Biochemist: The target is an OmpH family outer membrane protein from Sphingobacteriales bacterium UPWRP_1: MKTYLKLFVLSFCFMAFTTAFAQPKIGHLNSVDLLNSLNEWKTAQVELETFANKIQEQLKAKQKTVVDEYNVFVQKVQNGELTPKQQDEQQQYFQRKQSELDQDQTKAQQDLMKREDELTTPIRDKVMNAIKAVAQEKGYNYIIDTSVGATLFAAPDDDVTAFVKAKLQ

The starting minibinder is: DKELQKIIKELQEIFEELQDITFKYFKKKFRERGGFLSGFFQGQSSLFSFFFKFLQQIYKKSQ

Predicted starting complex, target first:
């Protein structure tokens, strides 16, 4: 009788032990907070800001030139210096200049997006590799990004941000 | 004449301040989200087109 009880208890403990190892391990981090904590990311942000400032100043200069030319045109019309034919030619000129400015602003947007991709892709790849390394070393099956707003609760003990930051040093 | 040129100069200064304010706001959003908002320079294009059309209307009414 006591022998069968001992065997039953040992079997139950073995079953409980095996089920504890079968549970998936899920970690989490906030990717926006992680990136913003990296010096490499901060440097990329400064470079993008400098590039954006340069583009903005170039566009402002082109726009100012068109407005200044238009103000001269207005003065000439008010002074009676232009024939009706010359006024029509000037109106066509400004329509063309406005179209050219629209094209310049489209290119500016494309140039900024391209520069952003160039600067950020290598950093995002390094972060992804660090996340994968932490998952392998610590035994995480999944790591969830809490920055996207889909996570309503995440236990602090499952936060892997510090481990990933240590890999990126 | 003189009054028209003064009005046009003042409007140009206001537009340039508006460009600077919207660009400053754009850079603030970049820092907060780690990237640029899609379509920012398209928005700037629309703003300039509105401003330039407004100047043309002022000229037309002054004749």
């Amino acid at each position: 009788m006591k022998t069968y009880l001992k065997l039953f208890v040992l079997s139950f403990c073995f079953m409980a032990f095996t089920t504890a190892f079968a549970q998936p391990k899920i970690g989490h981090l906030n990717s926006v907070d992680l990136l913003n904590s990296l010096n490499e990311w901060k440097t990329a942000q400064v470079e993008l800001e400098t590039f954006a400032n340069k583009i903005q100043e170039q566009l402002k200069a082109k726009q100012k030139t068109v407005v200044d030319e238009y103000n001269v045109f207005v003065q000439k019309v008010q002074n009676g210096e232009l024939t009706p034919k010359q006024q029509d030619e000037q109106q066509q000129y400004f329509q063309r200049k406005q179209s050219e400015l629209d094209q310049d602003q489209t290119k500016a947007q494309q140039d900024l997006m391209k520069r952003e991709d160039e600067l950020t892709t290598p950093i995002r790849d390094k972060v992804m590799n660090a996340i994968k390394a932490v998952a392998q070393e610590k035994g995480y099956n999944y790591i969830i990004d809490t920055s996207v707003g889909a996570t309503l609760f995440a236990a602090p003990d499952d936060d892997v941000t510090a481990f990933v930051k240590a890999k990126l040093q | 004449d003189k009054e028209l040129q003064k009005i046009i100069k003042e409007l140009q200064e206001i537009f340039e301040e508006l460009q600077d304010i919207t660009f400053k706001y754009f850079k603030k959003k970049f820092r907060e989200r780690g990237g640029f908002l899609s379509g920012f320079f398209q928005g700037q294009s629309s703003l300039f087109s509105f401003f330039f059309k407004f100047l043309q209307q002022i000229y037309k009414k002054s004749q």

Structural biologist: All the structures and binding changes here are computational predictions, not measurements.

Biochemist: Were the binder to carry serine in place of Phe41 and arginine in place of Phe52, how would it fare?

Structural biologist: Far worse, by prediction, so the starting design remains the parent sequence. On the binder's second helix, Phe41 nestles among the target's Ile55, Leu59 and Leu112, and Phe52 meets its Val66 and Tyr70. The candidate has no reliable docked arrangement. Polar side chains presumably suit these greasy patches poorly, though neither change is isolated.

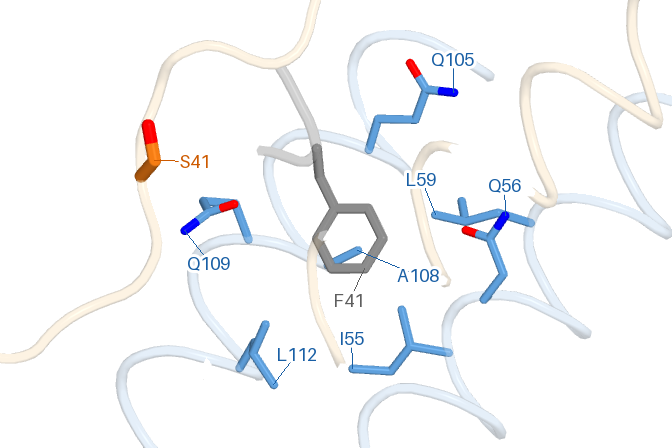
Serine in place of Phe41, overlaid on the earlier pose near target Ile55, Leu59 and Leu112, with the old side chain gray, the new orange and target residues blue. Here and below, any dashes link polar atoms that lie close in one sampled model; only those that persist from model to model count as bonds in the text.

Biochemist: How is affinity affected by proline in place of Phe30, tyrosine in place of both Phe40 and Gln56, and phenylalanine in place of Tyr59?

Structural biologist: It is predicted to fall sharply, and the placement becomes uncertain. In the parent sequence, Phe30 touches the target's Gln45 and Leu48, Phe40's backbone bonds to target Gln109, and binder Gln56 and Tyr59 rest against target Tyr70. Proline could disrupt the first helix, but the other changes may contribute.

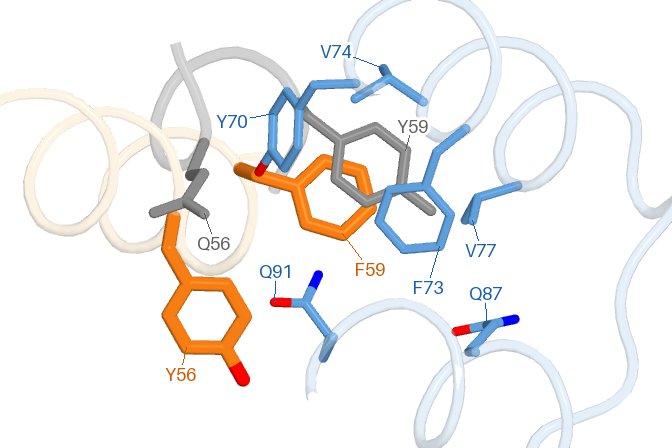
Phenylalanine in place of Tyr59 and tyrosine in place of binder Gln56, near target Tyr70 and Val74.

Biochemist: With phenylalanine in place of Glu16, does the binder hold on more or less avidly?

Structural biologist: More avidly, the model suggests, and this becomes the parent sequence. The glutamate, on the first helix, only grazes the target's Lys64, whereas the ring lies against its Lys60, Gln63 and Lys64. Lysines have long hydrocarbon stems, and covering them plausibly outweighs the loss of binder Phe41's backbone hydrogen bond to target Gln109.

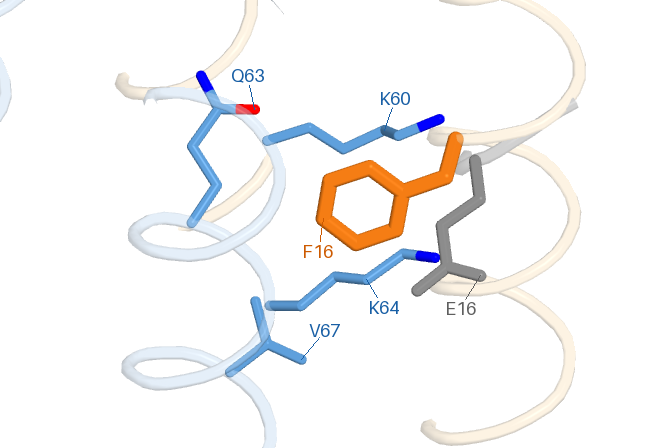
Phenylalanine in place of Glu16, beside target Lys60, Gln63 and Lys64.

Biochemist: Would you estimate that glutamate in place of Gln19 strengthens, weakens or preserves binding?

Structural biologist: Preserves it, by this estimate, so glutamine stays. Both side chains reach equally far from the first helix and hydrogen-bond to the target's Gln56 and Gln63. The added charge brings no apparent benefit.

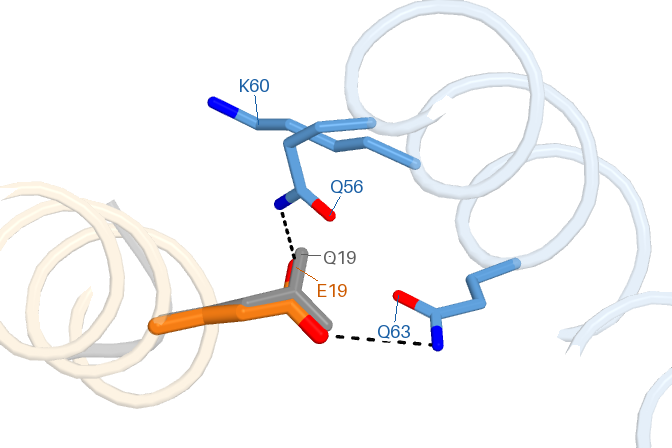
Glutamate in place of Gln19, with target Gln56, Lys60 and Gln63.

Biochemist: How would a candidate fare with proline in place of Phe23 and arginine in place of Lys53?

Structural biologist: Likely far worse than the parent sequence. Phe23 covers the target's Ala52, Asn53 and Gln56, while binder Lys53 merely brushes target Gln98. No dependable complex emerges. Proline is the likelier cause, since it removes the ring and a backbone hydrogen-bond donor in mid-helix.

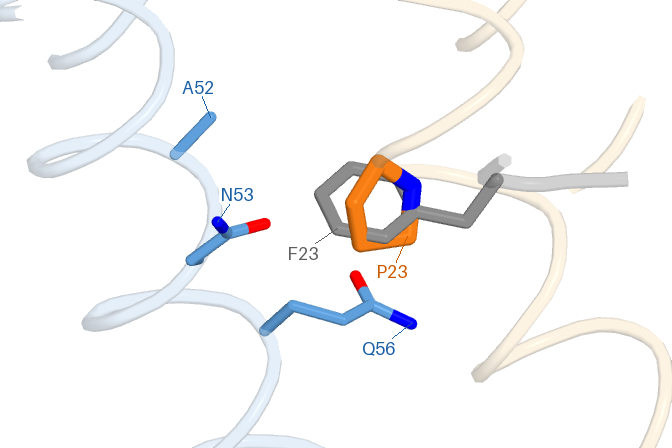
Proline in place of Phe23, near target Ala52, Asn53 and Gln56.

Biochemist: What happens to affinity with tyrosine in place of Gln12, threonine in place of Gln19, methionine in place of Phe41 and aspartate in place of Phe48?

Structural biologist: The prediction is a large drop. Tyr12 adds contact with target Lys64 but forfeits a hydrogen bond to target Asn71, and Thr19 loses the glutamine's bonds. Met41 no longer reaches the target's Ile55 or Leu112. Asp48 bonds to target Gln63 and Gln105 but abandons Val67 and Leu101. Lost hydrophobic coverage may explain much of this, despite new contacts from binder Leu4 and Phe51.

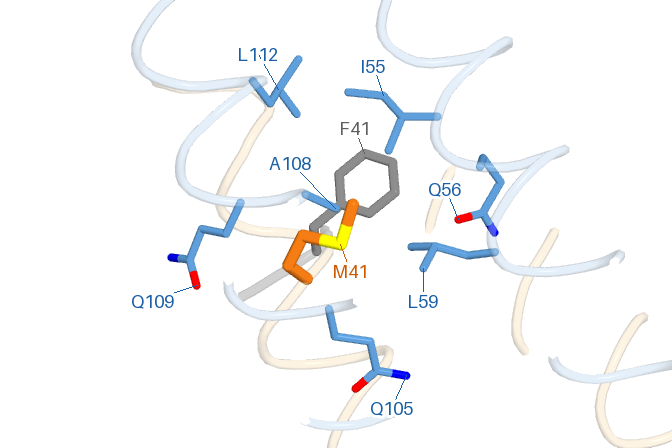
Methionine in place of Phe41, among target Ile55, Leu59, Ala108, Gln109 and Leu112.

Biochemist: Is binding more or less avid with methionine in place of Ile8 and alanine in place of Ser38?

Structural biologist: More avid, according to the prediction, and both are carried forward. Ile8, on the first helix, scarcely reaches target Asn71, while methionine settles against target Tyr70. On the second helix, Ala38 keeps the contact with target Leu112, which binder Leu37 now joins, though a backbone bond to target Glu116 goes. Better nonpolar packing at either site could be responsible.

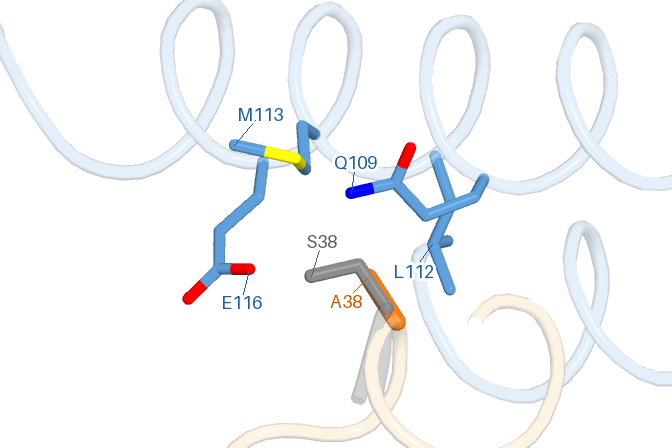
Alanine in place of Ser38, near target Leu112, Met113 and Glu116.

Biochemist: What is your estimate for threonine in place of Asp1, methionine in place of Phe23, histidine in place of Arg31 and aspartate in place of Ser45?

Structural biologist: Much weaker binding, by this estimate. Thr1 loses a backbone bond to target Gln78, and Met23 retains target Gln56 but leaves Ala52 and Asn53. His31 reduces a salt bridge with target Glu49 to a hydrogen bond. Asp45 loosens contact with target Gln105 and brings negative charge near its Asp102. Any of these might hurt.

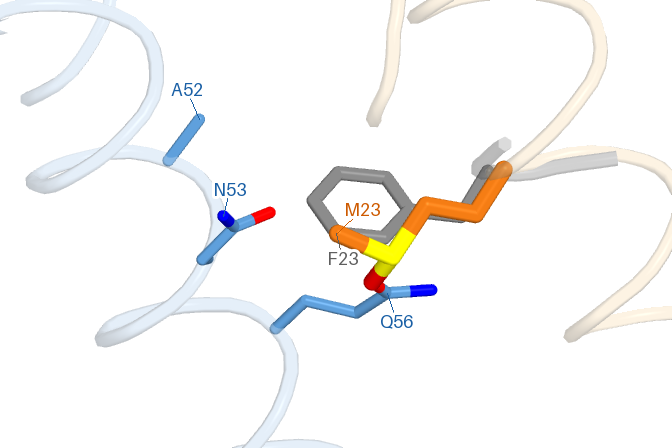
Methionine in place of Phe23, with target Ala52, Asn53 and Gln56.

Biochemist: Were the binder to carry tryptophan in place of Phe48, how would it compare?

Structural biologist: Likely on par with the parent sequence, which stands. The larger ring keeps the target's Gln63, Val67 and Leu101, adds Val66 and hydrogen-bonds to Gln98. Binder Phe52, however, loses touch with that glutamine, so the gains may be offset.

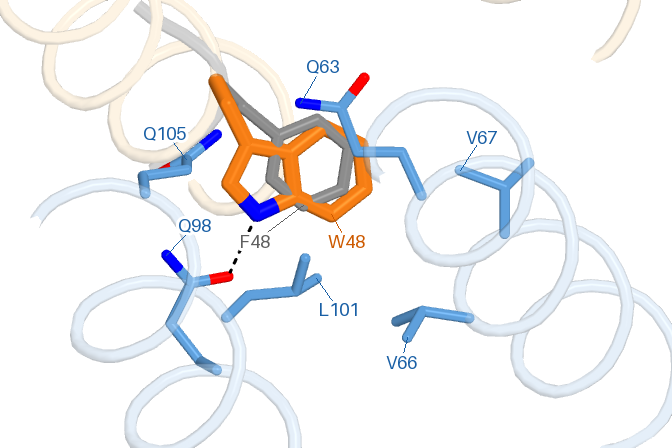
Tryptophan in place of Phe48, among target Val66, Val67, Gln98 and Leu101.

Biochemist: How does affinity respond to aspartate in place of Gln19 and serine in place of Tyr59?

Structural biologist: It probably drops steeply, and the model cannot place this candidate with confidence. Aspartate may be too short for the bonds to target Gln56 and Gln63 that glutamine and glutamate make. Serine offers little to target Val74, which the tyrosine covers. Their effects can't be separated.

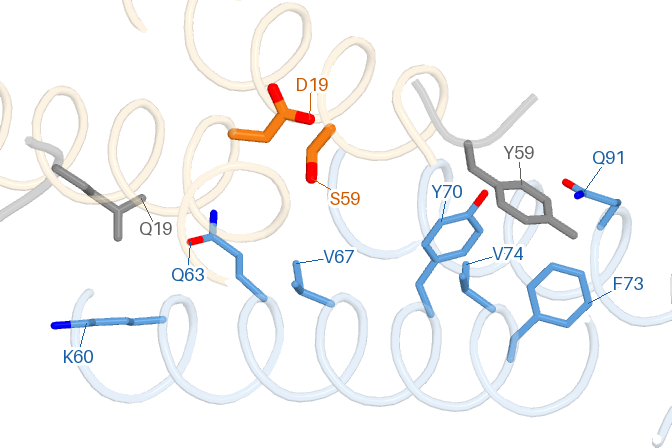
Aspartate in place of Gln19 and serine in place of Tyr59, overlaid on the earlier pose near target Gln63, Tyr70 and Val74.

Biochemist: With leucine in place of the binder's own Gln63, is binding more or less avid?

Structural biologist: Apparently neither; predicted binding is about unchanged, and glutamine stays. This terminal residue only skims target Val77, and leucine finds no lasting partner, perhaps because the chain end is mobile.

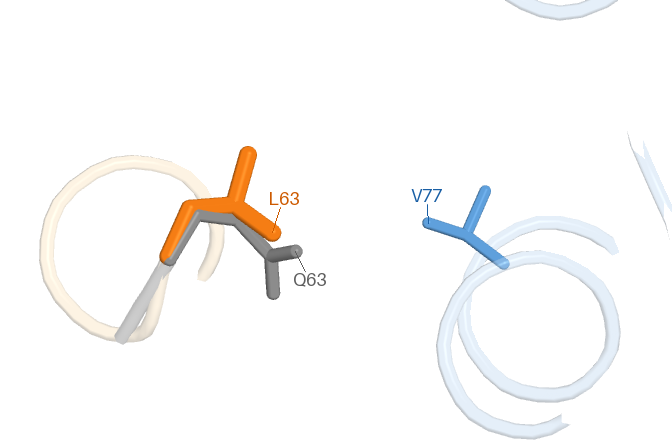
Leucine in place of binder Gln63, near target Val77.

Biochemist: Do lysine in place of Ser45 and tryptophan in place of Phe48 strengthen, weaken or preserve binding?

Structural biologist: They strengthen it, by this estimate, and both enter the parent sequence. Where serine touches target Gln105, lysine also lies along the acidic Asp102 and hydrogen-bonds to Thr106. Trp48 again adds the target's Val66 and Gln98. Since tryptophan alone makes little difference, the lysine seems to supply the gain, alone or in partnership with it.

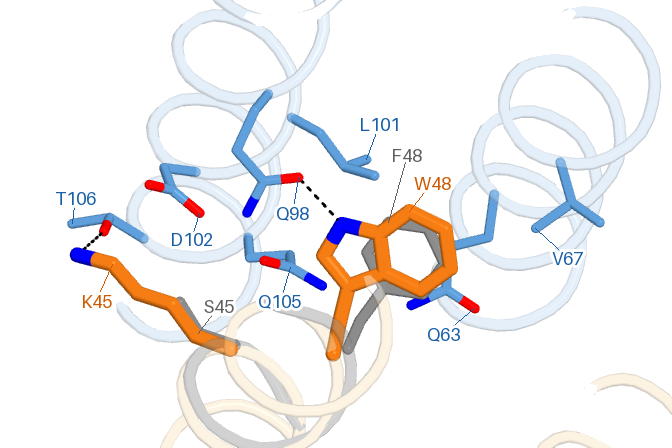
Lysine in place of Ser45 and tryptophan in place of Phe48, with target Gln98, Asp102, Gln105 and Thr106.

Biochemist: How would the binder fare with leucine in place of Phe30 and serine in place of Ala38?

Structural biologist: Likely worse than the parent sequence. Leu30 keeps target Leu48 and a backbone bond to Gln45, but loses the ring's packing against Gln45 and Glu49. Ser38 makes only glancing contact with the target's Leu112 and Met113, where alanine sits snugly. Both changes thin the packing, which probably explains the decline.

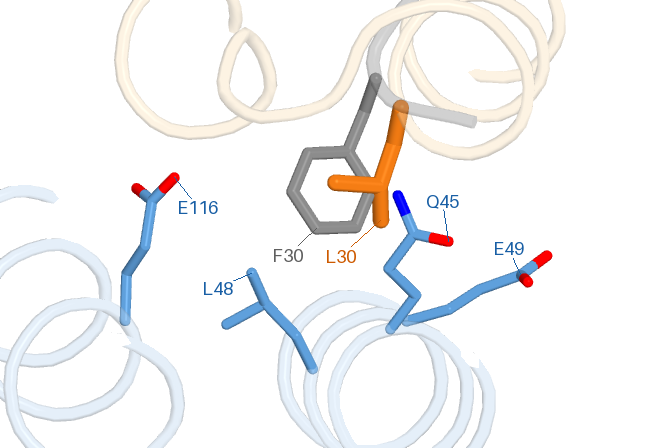
Leucine in place of Phe30, near target Gln45, Leu48 and Glu49.

Biochemist: What does valine in place of Tyr59 do to affinity?

Structural biologist: It probably leaves it about the same, so the change isn't adopted. Valine loses target Val77 but still meets Tyr70 and Val74. A small hydrophobic side chain seems sufficient at this end of the second helix.

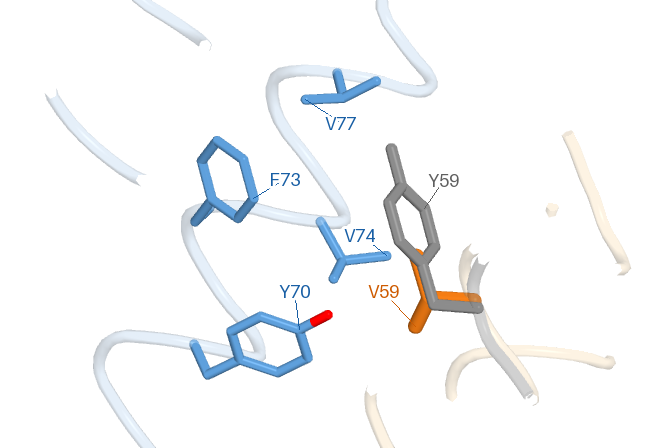
Valine in place of Tyr59, with target Tyr70, Val74 and Val77.

Biochemist: Is binding more or less avid with threonine in place of Gln12, tyrosine in place of Phe15, valine in place of Gly43 and valine in place of Tyr59?

Structural biologist: More avid, the model indicates, making this the parent sequence. Phe15 hardly reaches target Gln63, but tyrosine leans against it and adds a hydrogen bond. Thr12 keeps target Val67 while losing the bond to Asn71. Val43, like the glycine, makes no steady target contact, though it might firm up the helix. Val59 behaves as before. Binder Lys45 also gains a salt bridge to target Asp102, and binder Gln44 a bond to target Gln105. No single change can take the credit.

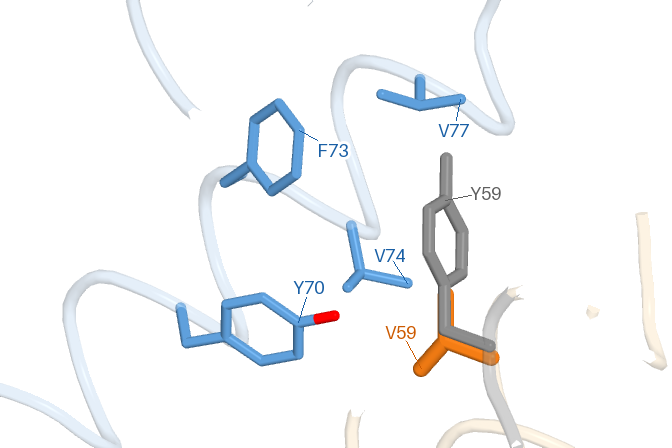
Valine in place of Tyr59 in this candidate, beside target Tyr70, Phe73, Val74 and Val77.

Biochemist: What would you estimate for serine in place of both Asp1 and Lys45?

Structural biologist: Binding is preserved, by this estimate, and the parent sequence stands. Ser1 gains a backbone bond to target Gln78, which aspartate only brushes. Ser45 gives up the salt bridge and the bond to target Thr106, but hydrogen-bonds to its Asp102 and Gln105. These bonds may compensate, so lysine doesn't look essential in this setting.

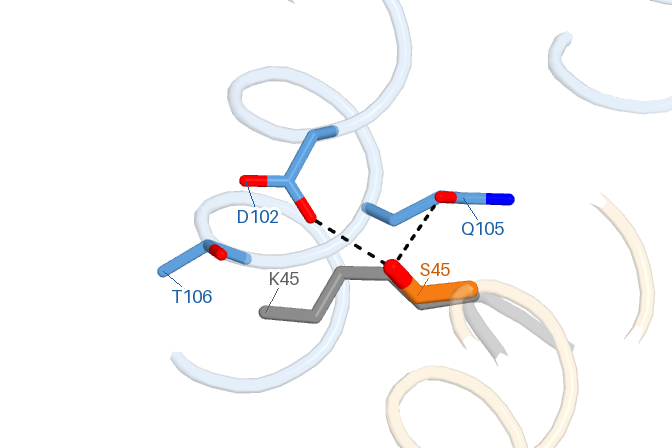
Serine in place of Lys45, with target Asp102, Gln105 and Thr106.

Biochemist: Which design comes out best overall?

Structural biologist: The one that has gained Met8, Thr12, Tyr15, Phe16, Ala38, Val43, Lys45, Trp48 and Val59. It has a confidently modelled interface and is predicted to bind far better than the start: DKELQKIMKELTEIYFELQDITFKYFKKKFRERGGFLAGFFQVQKSLWSFFFKFLQQIVKKSQ

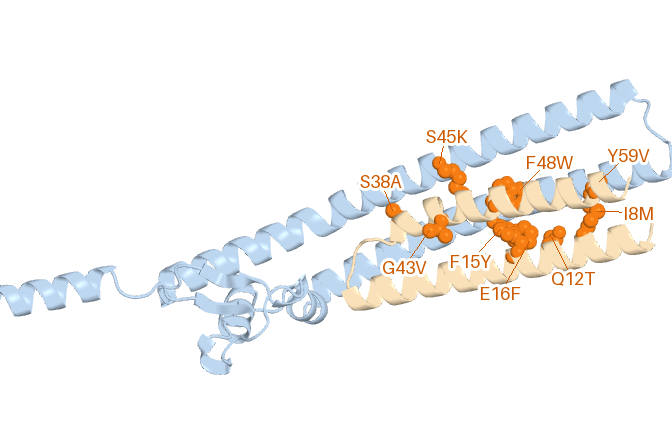
The final complex, with the target pale blue, the binder pale orange and side chains that differ from the start as orange spheres.

Biochemist: What does this target want from a binder?

Structural biologist: The predictions favor aromatic side chains along both helices. On the second, Phe41 covers the target's Ile55, Leu59 and Leu112, phenylalanine or tryptophan at 48 its Val67 and Leu101, and Phe52 its Val66 and Tyr70. On the first, Phe23 and Phe30 cover the target's stretch from Gln45 to Gln56, while Phe16, the only change to help when tried alone, lies across its Lys60 and Lys64. Binder positions 8, 38 and 59 seem to suit modest nonpolar side chains.

The favored polar partners are Tyr15 and glutamine or glutamate at 19 for target Gln63, Asp20 for target Lys60, Arg31 for target Glu49, and lysine or serine at 45 for target Asp102. The predictions argue against helical prolines, smaller or polar replacements for the central aromatics, shorter side chains at 19 and aspartate at 45, though all those warnings come from candidates with several changes at once.